# Designing a minibinder for malonate decarboxylase acyl carrier protein

The target is malonate decarboxylase acyl carrier protein from Bacillaceae.

Target sequence: MEKISYTFPATKQIEHFAHVGVVGSGDLEVIIKPTNHSKTNITIRTGIRGYKTIWESVIHRFFQEHDISAEVKINDFGATPGVVKLRLEQALEVCCHDKYNKN

Starting binder: QKELEFLIKKKFQKDLKELEKELKRYLKKKNYKKAARLFKSFAREEVEYAAAQSKELKKYVKKEFKKFAKKVFKKKGDNFDLEDLLKFLLQ

This is the structural model for those sequences.
């Protein structure tokens, strides 16, 4: 397994833990835990080697649009970039549903 | 080679079902902007990934997204610019 980490500055507090996704081939599990550290810390464990450039692109695109102070843990079992985005959106819905669902 | 192509397409169809579930949740809440954004960004990522693998896979994925968009958004035409979504996929 390969481990990849990213850190972004953040200003928005979130109140809810999120745990979404499927442990299975071609999918991923996402866990989001609120923090008070004013940072988004993302840790990825992936069973696919050589995907670092793809992870960098997807993660940067996603978290440039979503400001959350949180620890984000991703366990990847071979998801495509679109599925990664889908599961991250699901996790945000759970952790941020009242504040994120608007306009 | 044909076996690998079949498995890739089968996986893609499974992923489209997951996308459809999430889009339907937004459509039920009448969050049409979020539904359109999710579709476009998912499709962008998947088409780019398919294009990096082969020209044939890119064509397949684009064709499937066109069918998918018509299926999922057809009855929401007053709240969606379906032509804009289809033009997005033709790039």

Nothing here was measured: all structures and effects on binding are a model's predictions.

## 1. D15L

Problem: The starting binder is the first working design, the one to beat. What happens with D15L in its first helix?

Solution: The variant is predicted to bind far worse and is dropped. Binder Asp15 rests against target Val83, which might seem a natural partner for leucine. Yet the model cannot place the variant reliably on the target, leaving no contacts to explain the loss.

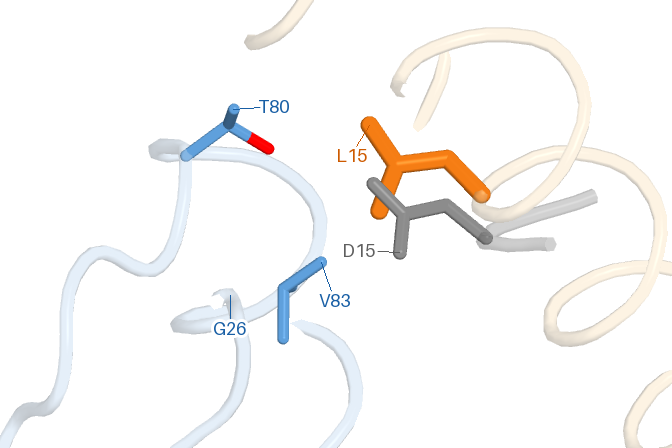
D15L near target Gly26, Thr80 and Val83, with the old side chain gray, the new one orange and target residues blue. Here and below, any dashes link polar atoms that lie close in one sampled model; the text goes by what most predictions agree on, which may be fewer bonds.

## 2. E22R + K34L + E46T

Problem: How does the binder respond to E22R in its first helix and K34L + E46T in its second?

Solution: It comes out behind in the prediction. Binder Arg22 forms a salt bridge with target Glu93, but Arg25 loses its own. Leu34 trades polar bonds to target Glu93 and Asn101 for contact with Tyr100. The shorter Thr46 loses hydrogen bonds to target Thr80 and Gly82. These losses may outweigh the gains, and the working design stays.

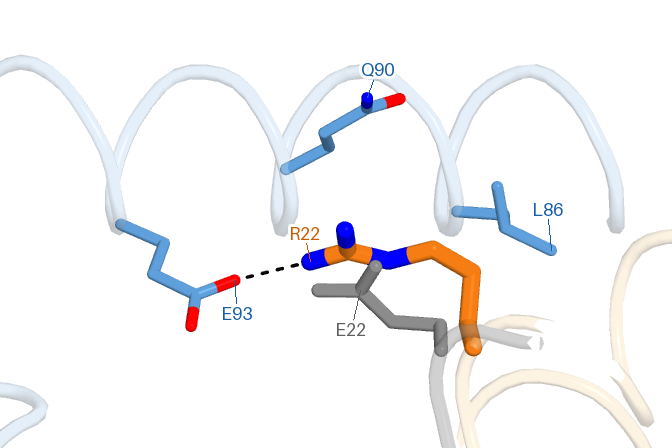
E22R with target Leu86, Gln90 and Glu93.

## 3. E18K

Problem: What does reversing a charge in the first helix with E18K do?

Solution: The variant is predicted to bind better and becomes the working design. Binder Glu18 had a salt bridge with target Arg87. Lys18 instead pairs with target Asp27 and donates a hydrogen bond to the Gly26 backbone. Gripping this loop apparently matters more than the new positive charge beside Arg87.

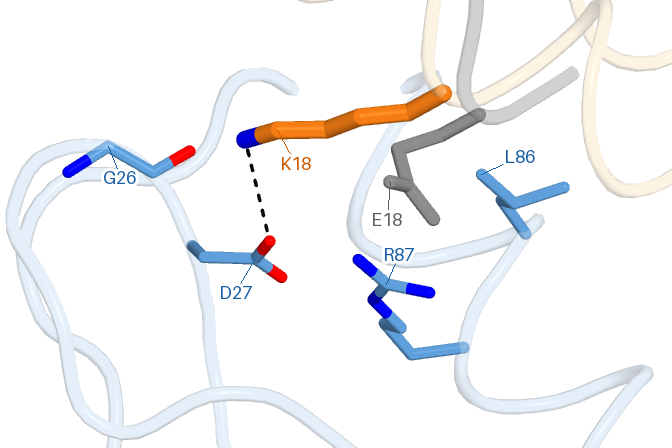
E18K with target Gly26, Asp27, Leu86 and Arg87.

## 4. K33I + F42H

Problem: How does K33I + F42H, both in the second helix, compare?

Solution: It is inferior by the score and is set aside. Binder position 33 has no lasting target contact either way. Phe42 covers target Gly82, Val83 and Leu86, whereas the more polar His42 keeps only Gly82, adding a hydrogen bond to its backbone. Uncovering this hydrophobic patch is the likelier cost, though neither mutation is tested alone.

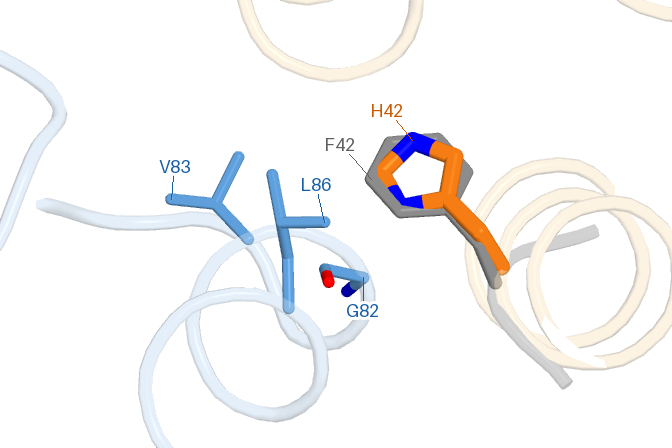
F42H with target Gly82, Val83 and Leu86.

## 5. K18P + K33N + E46L

Problem: What follows from K18P in the first helix and K33N + E46L in the second?

Solution: Predicted binding is far worse, so the working design stands. No trustworthy complex emerges. Proline tends to disrupt helices and cannot reproduce binder Lys18's bonds to target Gly26 and Asp27. Leucine's side chain cannot make Glu46's hydrogen bonds to target Thr80 and Gly82. Either could contribute, and K33N, which had no steady contact to lose, cannot be excluded.

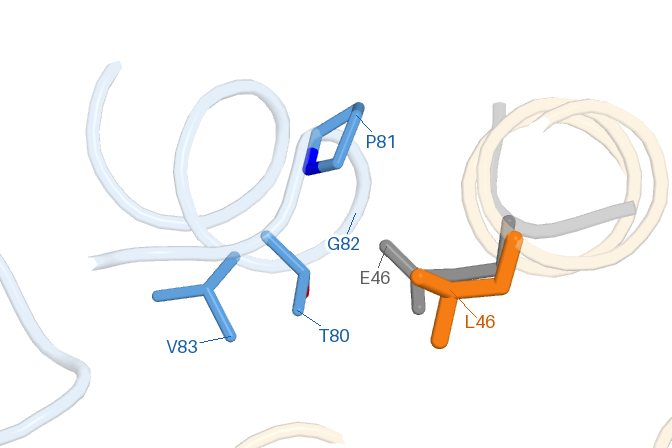
E46L with target Thr80, Pro81, Gly82 and Val83.

## 6. D15R + L38Q + S41D

Problem: How does the binder fare with D15R in the first helix and L38Q + S41D in the second?

Solution: This variant falls behind in the prediction and is not kept. Binder Arg15 gains a hydrogen bond to target Thr80, and Asp41 pairs with target Lys85 but approaches the like-charged Glu89. Gln38 leaves target Leu86 for Glu89. Elsewhere, binder Lys11 loses target Gly26, and binder Tyr49 loses target Ile54. New polar bonds may not repay the lost packing.

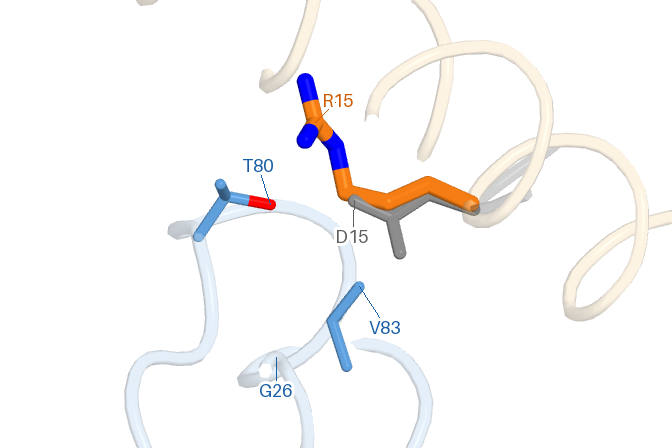
D15R with target Gly26, Thr80 and Val83.

## 7. E46Q + A52K

Problem: What is the effect of E46Q + A52K in the second helix?

Solution: The pair is superior by the score, and both mutations join the working design. Binder Gln46 still hydrogen-bonds to target Thr80 and lies against Gly82, though the bond to that glycine's backbone is absent here. Lys52 only grazes target Ile54. Binder Lys11 and Asp15 gain hydrogen bonds to target Gly78 and Thr80, respectively. A neutral amide may suit this uncharged patch, but the pair shares the credit.

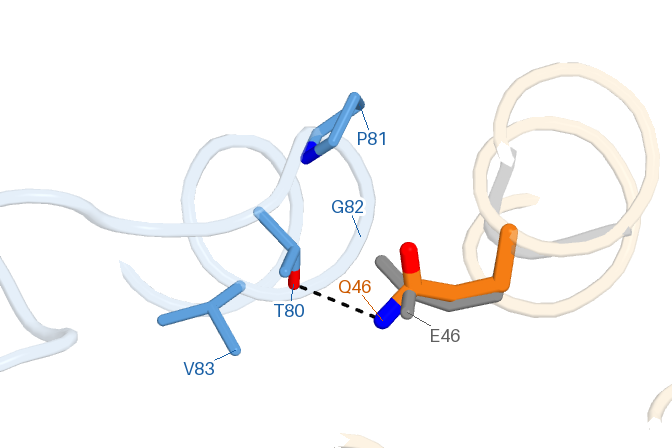
E46Q with target Thr80, Pro81, Gly82 and Val83.

## 8. Q1N + Y49W

Problem: Does Q1N at the binder's tip, with Y49W in the second helix, change the prediction?

Solution: The variant comes out about level and is not adopted. Binder position 1 stays clear of the target. Trp49 keeps tyrosine's packing against target Thr80 and Pro81 but loses Ile54 and the hydrogen bond to Tyr51. A broad ring on the remaining pair may be enough.

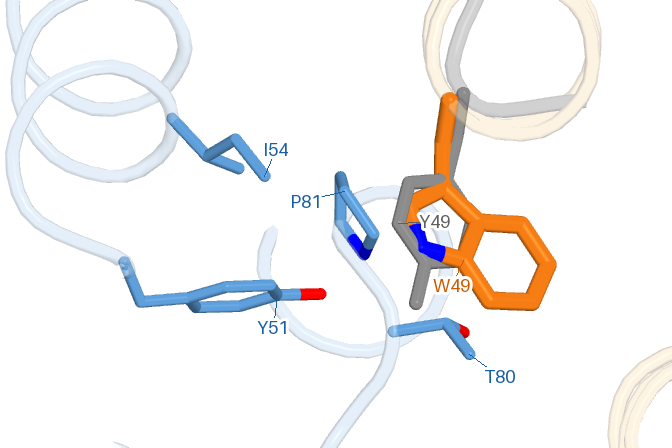
Y49W with target Tyr51, Ile54, Thr80 and Pro81.

## 9. S41A + Y49L

Problem: What about S41A + Y49L, both in the second helix?

Solution: The variant is predicted to bind worse, leaving the working design unchanged. Binder Ala41 lacks the hydroxyl that bonded to target Lys85. Leu49 retains only target Thr80, giving up Tyr51, Ile54 and Pro81. Leucine probably covers too little surface, although the serine's loss could also matter.

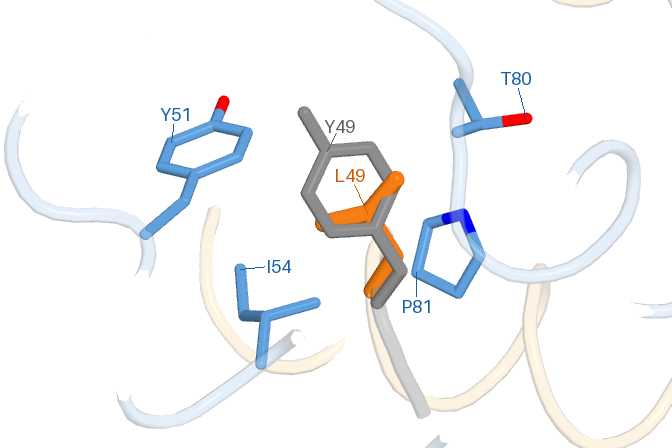
Y49L with target Tyr51, Ile54, Thr80 and Pro81.

## 10. F80V

Problem: What does F80V do in the binder's fourth helix?

Solution: Predicted binding hardly moves, and the mutation is left out. Neither phenylalanine nor valine at this binder position holds any contact with the target, which fits the indifference.

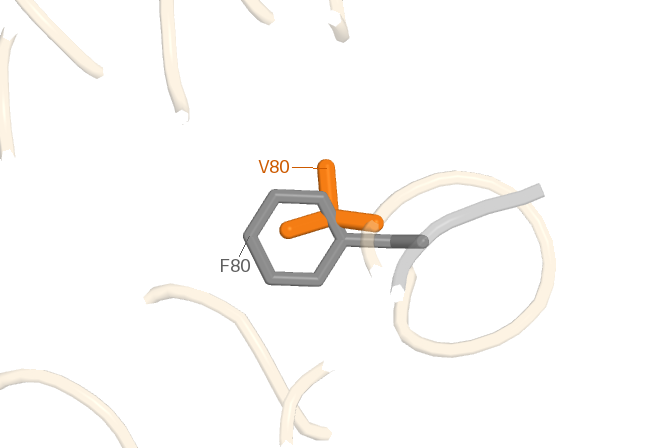
F80V, with no target residue near enough to draw.

## 11. Y49F

Problem: What happens when Y49F removes a hydroxyl from the second helix?

Solution: The two are about even by the score, so tyrosine stays. Binder Phe49 loses the hydrogen bond to target Tyr51 while still covering Ile54, Thr80 and Pro81. This single mutation shows the hydroxyl to be dispensable in the model. Together with the tryptophan and leucine variants, it suggests that the aromatic ring is what counts.

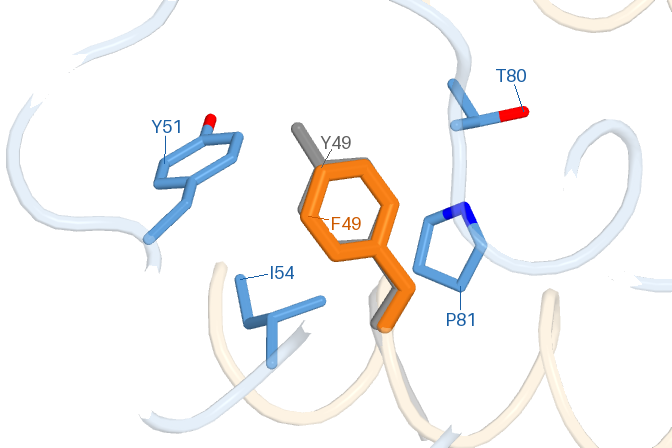
Y49F with target Tyr51, Ile54, Thr80 and Pro81.

## 12. R25H + E45D + E48I

Problem: Where does R25H in the first helix, with E45D + E48I in the second, leave the binder?

Solution: It comes out far behind in the prediction and is discarded. Binder His25 reduces a salt bridge with target Glu93 to a hydrogen bond. The shorter Asp45 keeps its bridges to target Arg61 and Lys85 but no longer packs against Lys85. Ile48 loses the bridge to Arg61. Weakening several charged contacts at once plausibly explains the drop, despite binder Lys34 gaining a bridge to target Glu89.

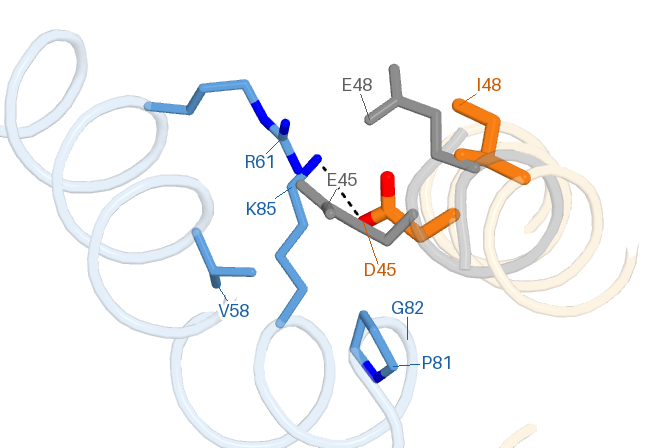
E45D + E48I with target Val58, Arg61, Pro81, Gly82 and Lys85.

## 13. R44W

Problem: How does swapping charge for a ring with R44W in the second helix turn out?

Solution: The variant is predicted to bind about as well and is not retained. Binder Trp44 lies against target Arg61, as Arg44 did, without the repulsion. However, binder Glu48 loses its salt bridge to Arg61, so the effects may cancel.

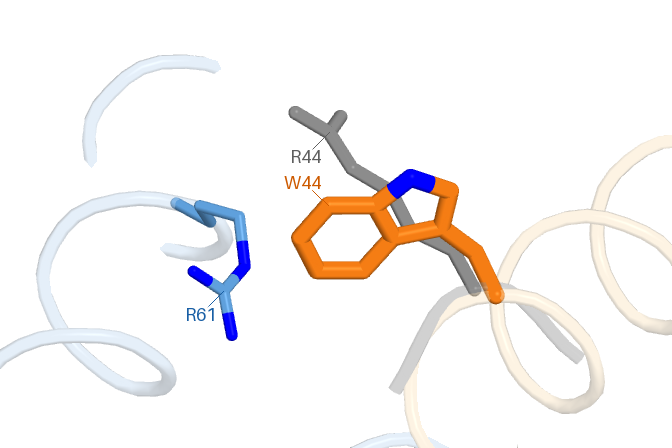
R44W with target Arg61.

## 14. R25K + N31D

Problem: What comes of R25K in the first helix and N31D in the following loop?

Solution: The prediction is essentially a tie, and the working design stays. Binder Lys25 gives up the salt bridge to target Glu93, but Lys34 picks one up, perhaps compensating. Binder Asp31 merely brushes target Asn103, and binder Glu22 loses target Gln90 at no evident cost.

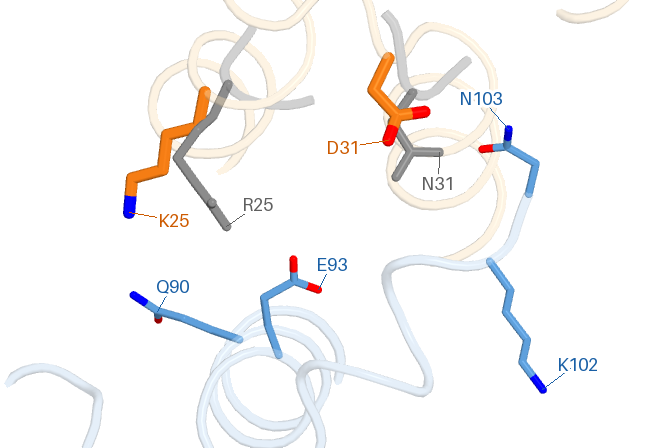
R25K + N31D with target Gln90, Glu93, Lys102 and Asn103.

## 15. K11I + E22T + N31L

Problem: How does K11I + E22T in the first helix, with N31L in the loop, compare?

Solution: The variant comes out ahead in the prediction and becomes the working design. Binder Thr22 keeps contact with target Leu86, gives up Gln90, and removes a negative charge near Glu93. Binder Leu31 gains packing against target Asn103. Ile11 loses the hydrogen bond to target Gly78 and scarcely reaches Thr80. Less repulsion and new packing are plausible causes, though neither is isolated.

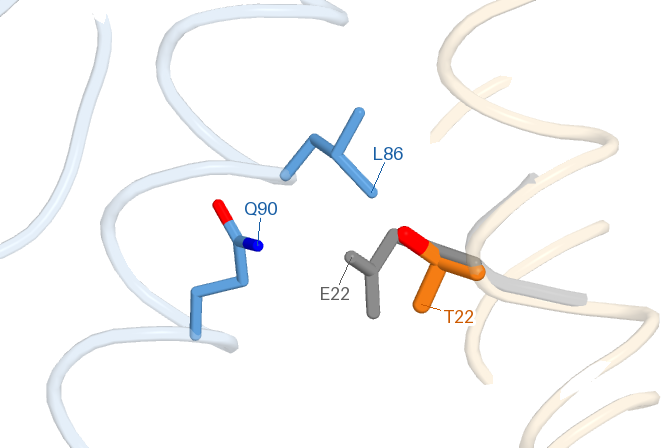
E22T with target Leu86 and Gln90.

## 16. K30G

Problem: What does K30G do in the loop between the first two helices?

Solution: The score is about the same, and lysine is kept. Binder position 30 only skims target Asn103 either way, so its side chain seems to matter little. A new bond from binder Tyr32's backbone to Asn103 brings no clear predicted gain.

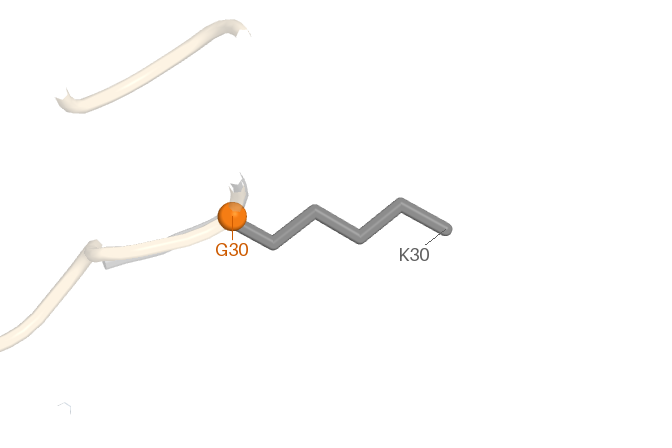
K30G, with no target residue close enough to show.

## 17. I11K + N79K

Problem: What results from I11K, restoring the first helix's lysine, with N79K in the fourth helix?

Solution: The variant finishes level in the prediction and is not taken up. Binder Lys11 regains target Gly78 and Thr80, while Leu31 loses target Asn103. Binder position 79 stays off the interface. This hints that isoleucine was not the main source of the earlier gain.

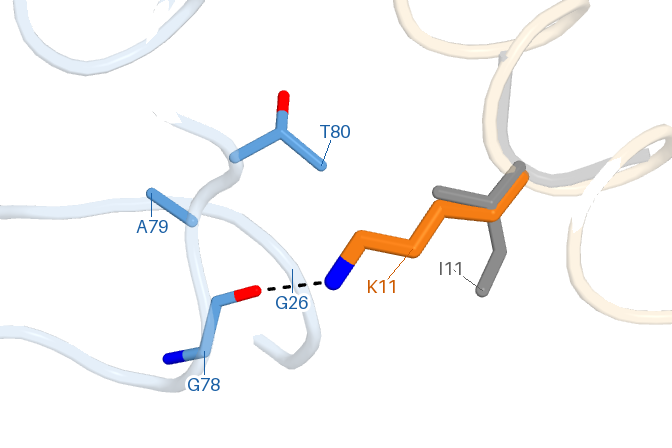
I11K with target Gly26, Gly78, Ala79 and Thr80.

## What this target wants

The best design carries K11I + E18K + E22T + N31L + E46Q + A52K. It is predicted to bind far better than the start, with a confidently modelled interface.

Final binder: QKELEFLIKKIFQKDLKKLEKTLKRYLKKKLYKKAARLFKSFAREQVEYAAKQSKELKKYVKKEFKKFAKKVFKKKGDNFDLEDLLKFLLQ

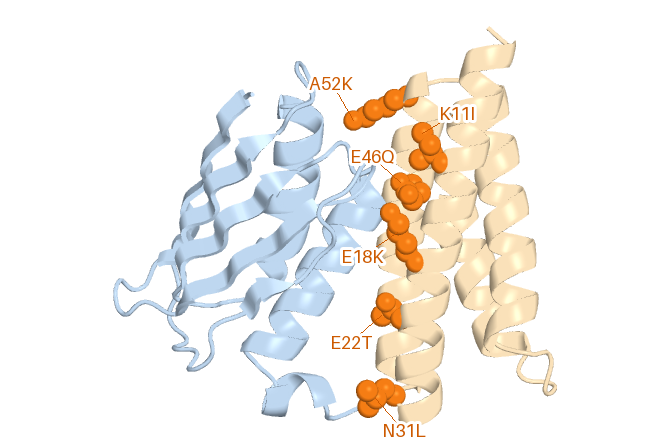
The final complex, with the target pale blue, the binder pale orange and side chains that differ from the start as orange spheres.

The predictions favor a hydrophobic center: binder Phe42 over target Gly82, Val83 and Leu86, with Leu38 and Thr22 also against Leu86. Binder position 49 appears to need an aromatic ring over target Thr80 and Pro81, and tyrosine, phenylalanine and tryptophan all serve.

Around that center, they favor matched polar partners. Binder Lys18, the clearest single gain, engages target Gly26 and Asp27. Asp15 and Gln46 hydrogen-bond to target Thr80. Binder Glu45 meets target Arg61 and Lys85, supported by Glu48 and Ser41, respectively. Target Glu93 seems to prefer a positive neighbor, such as binder Arg25, and no acid at binder position 22.

The predictions argue most directly against leucine at binder position 15. With less certainty, since these mutations came in groups, they discourage proline at 18, polar replacements at 38 and 42, leucine or threonine at 46, leucine at 49, and weakening the charged contacts at 25, 45 and 48 together.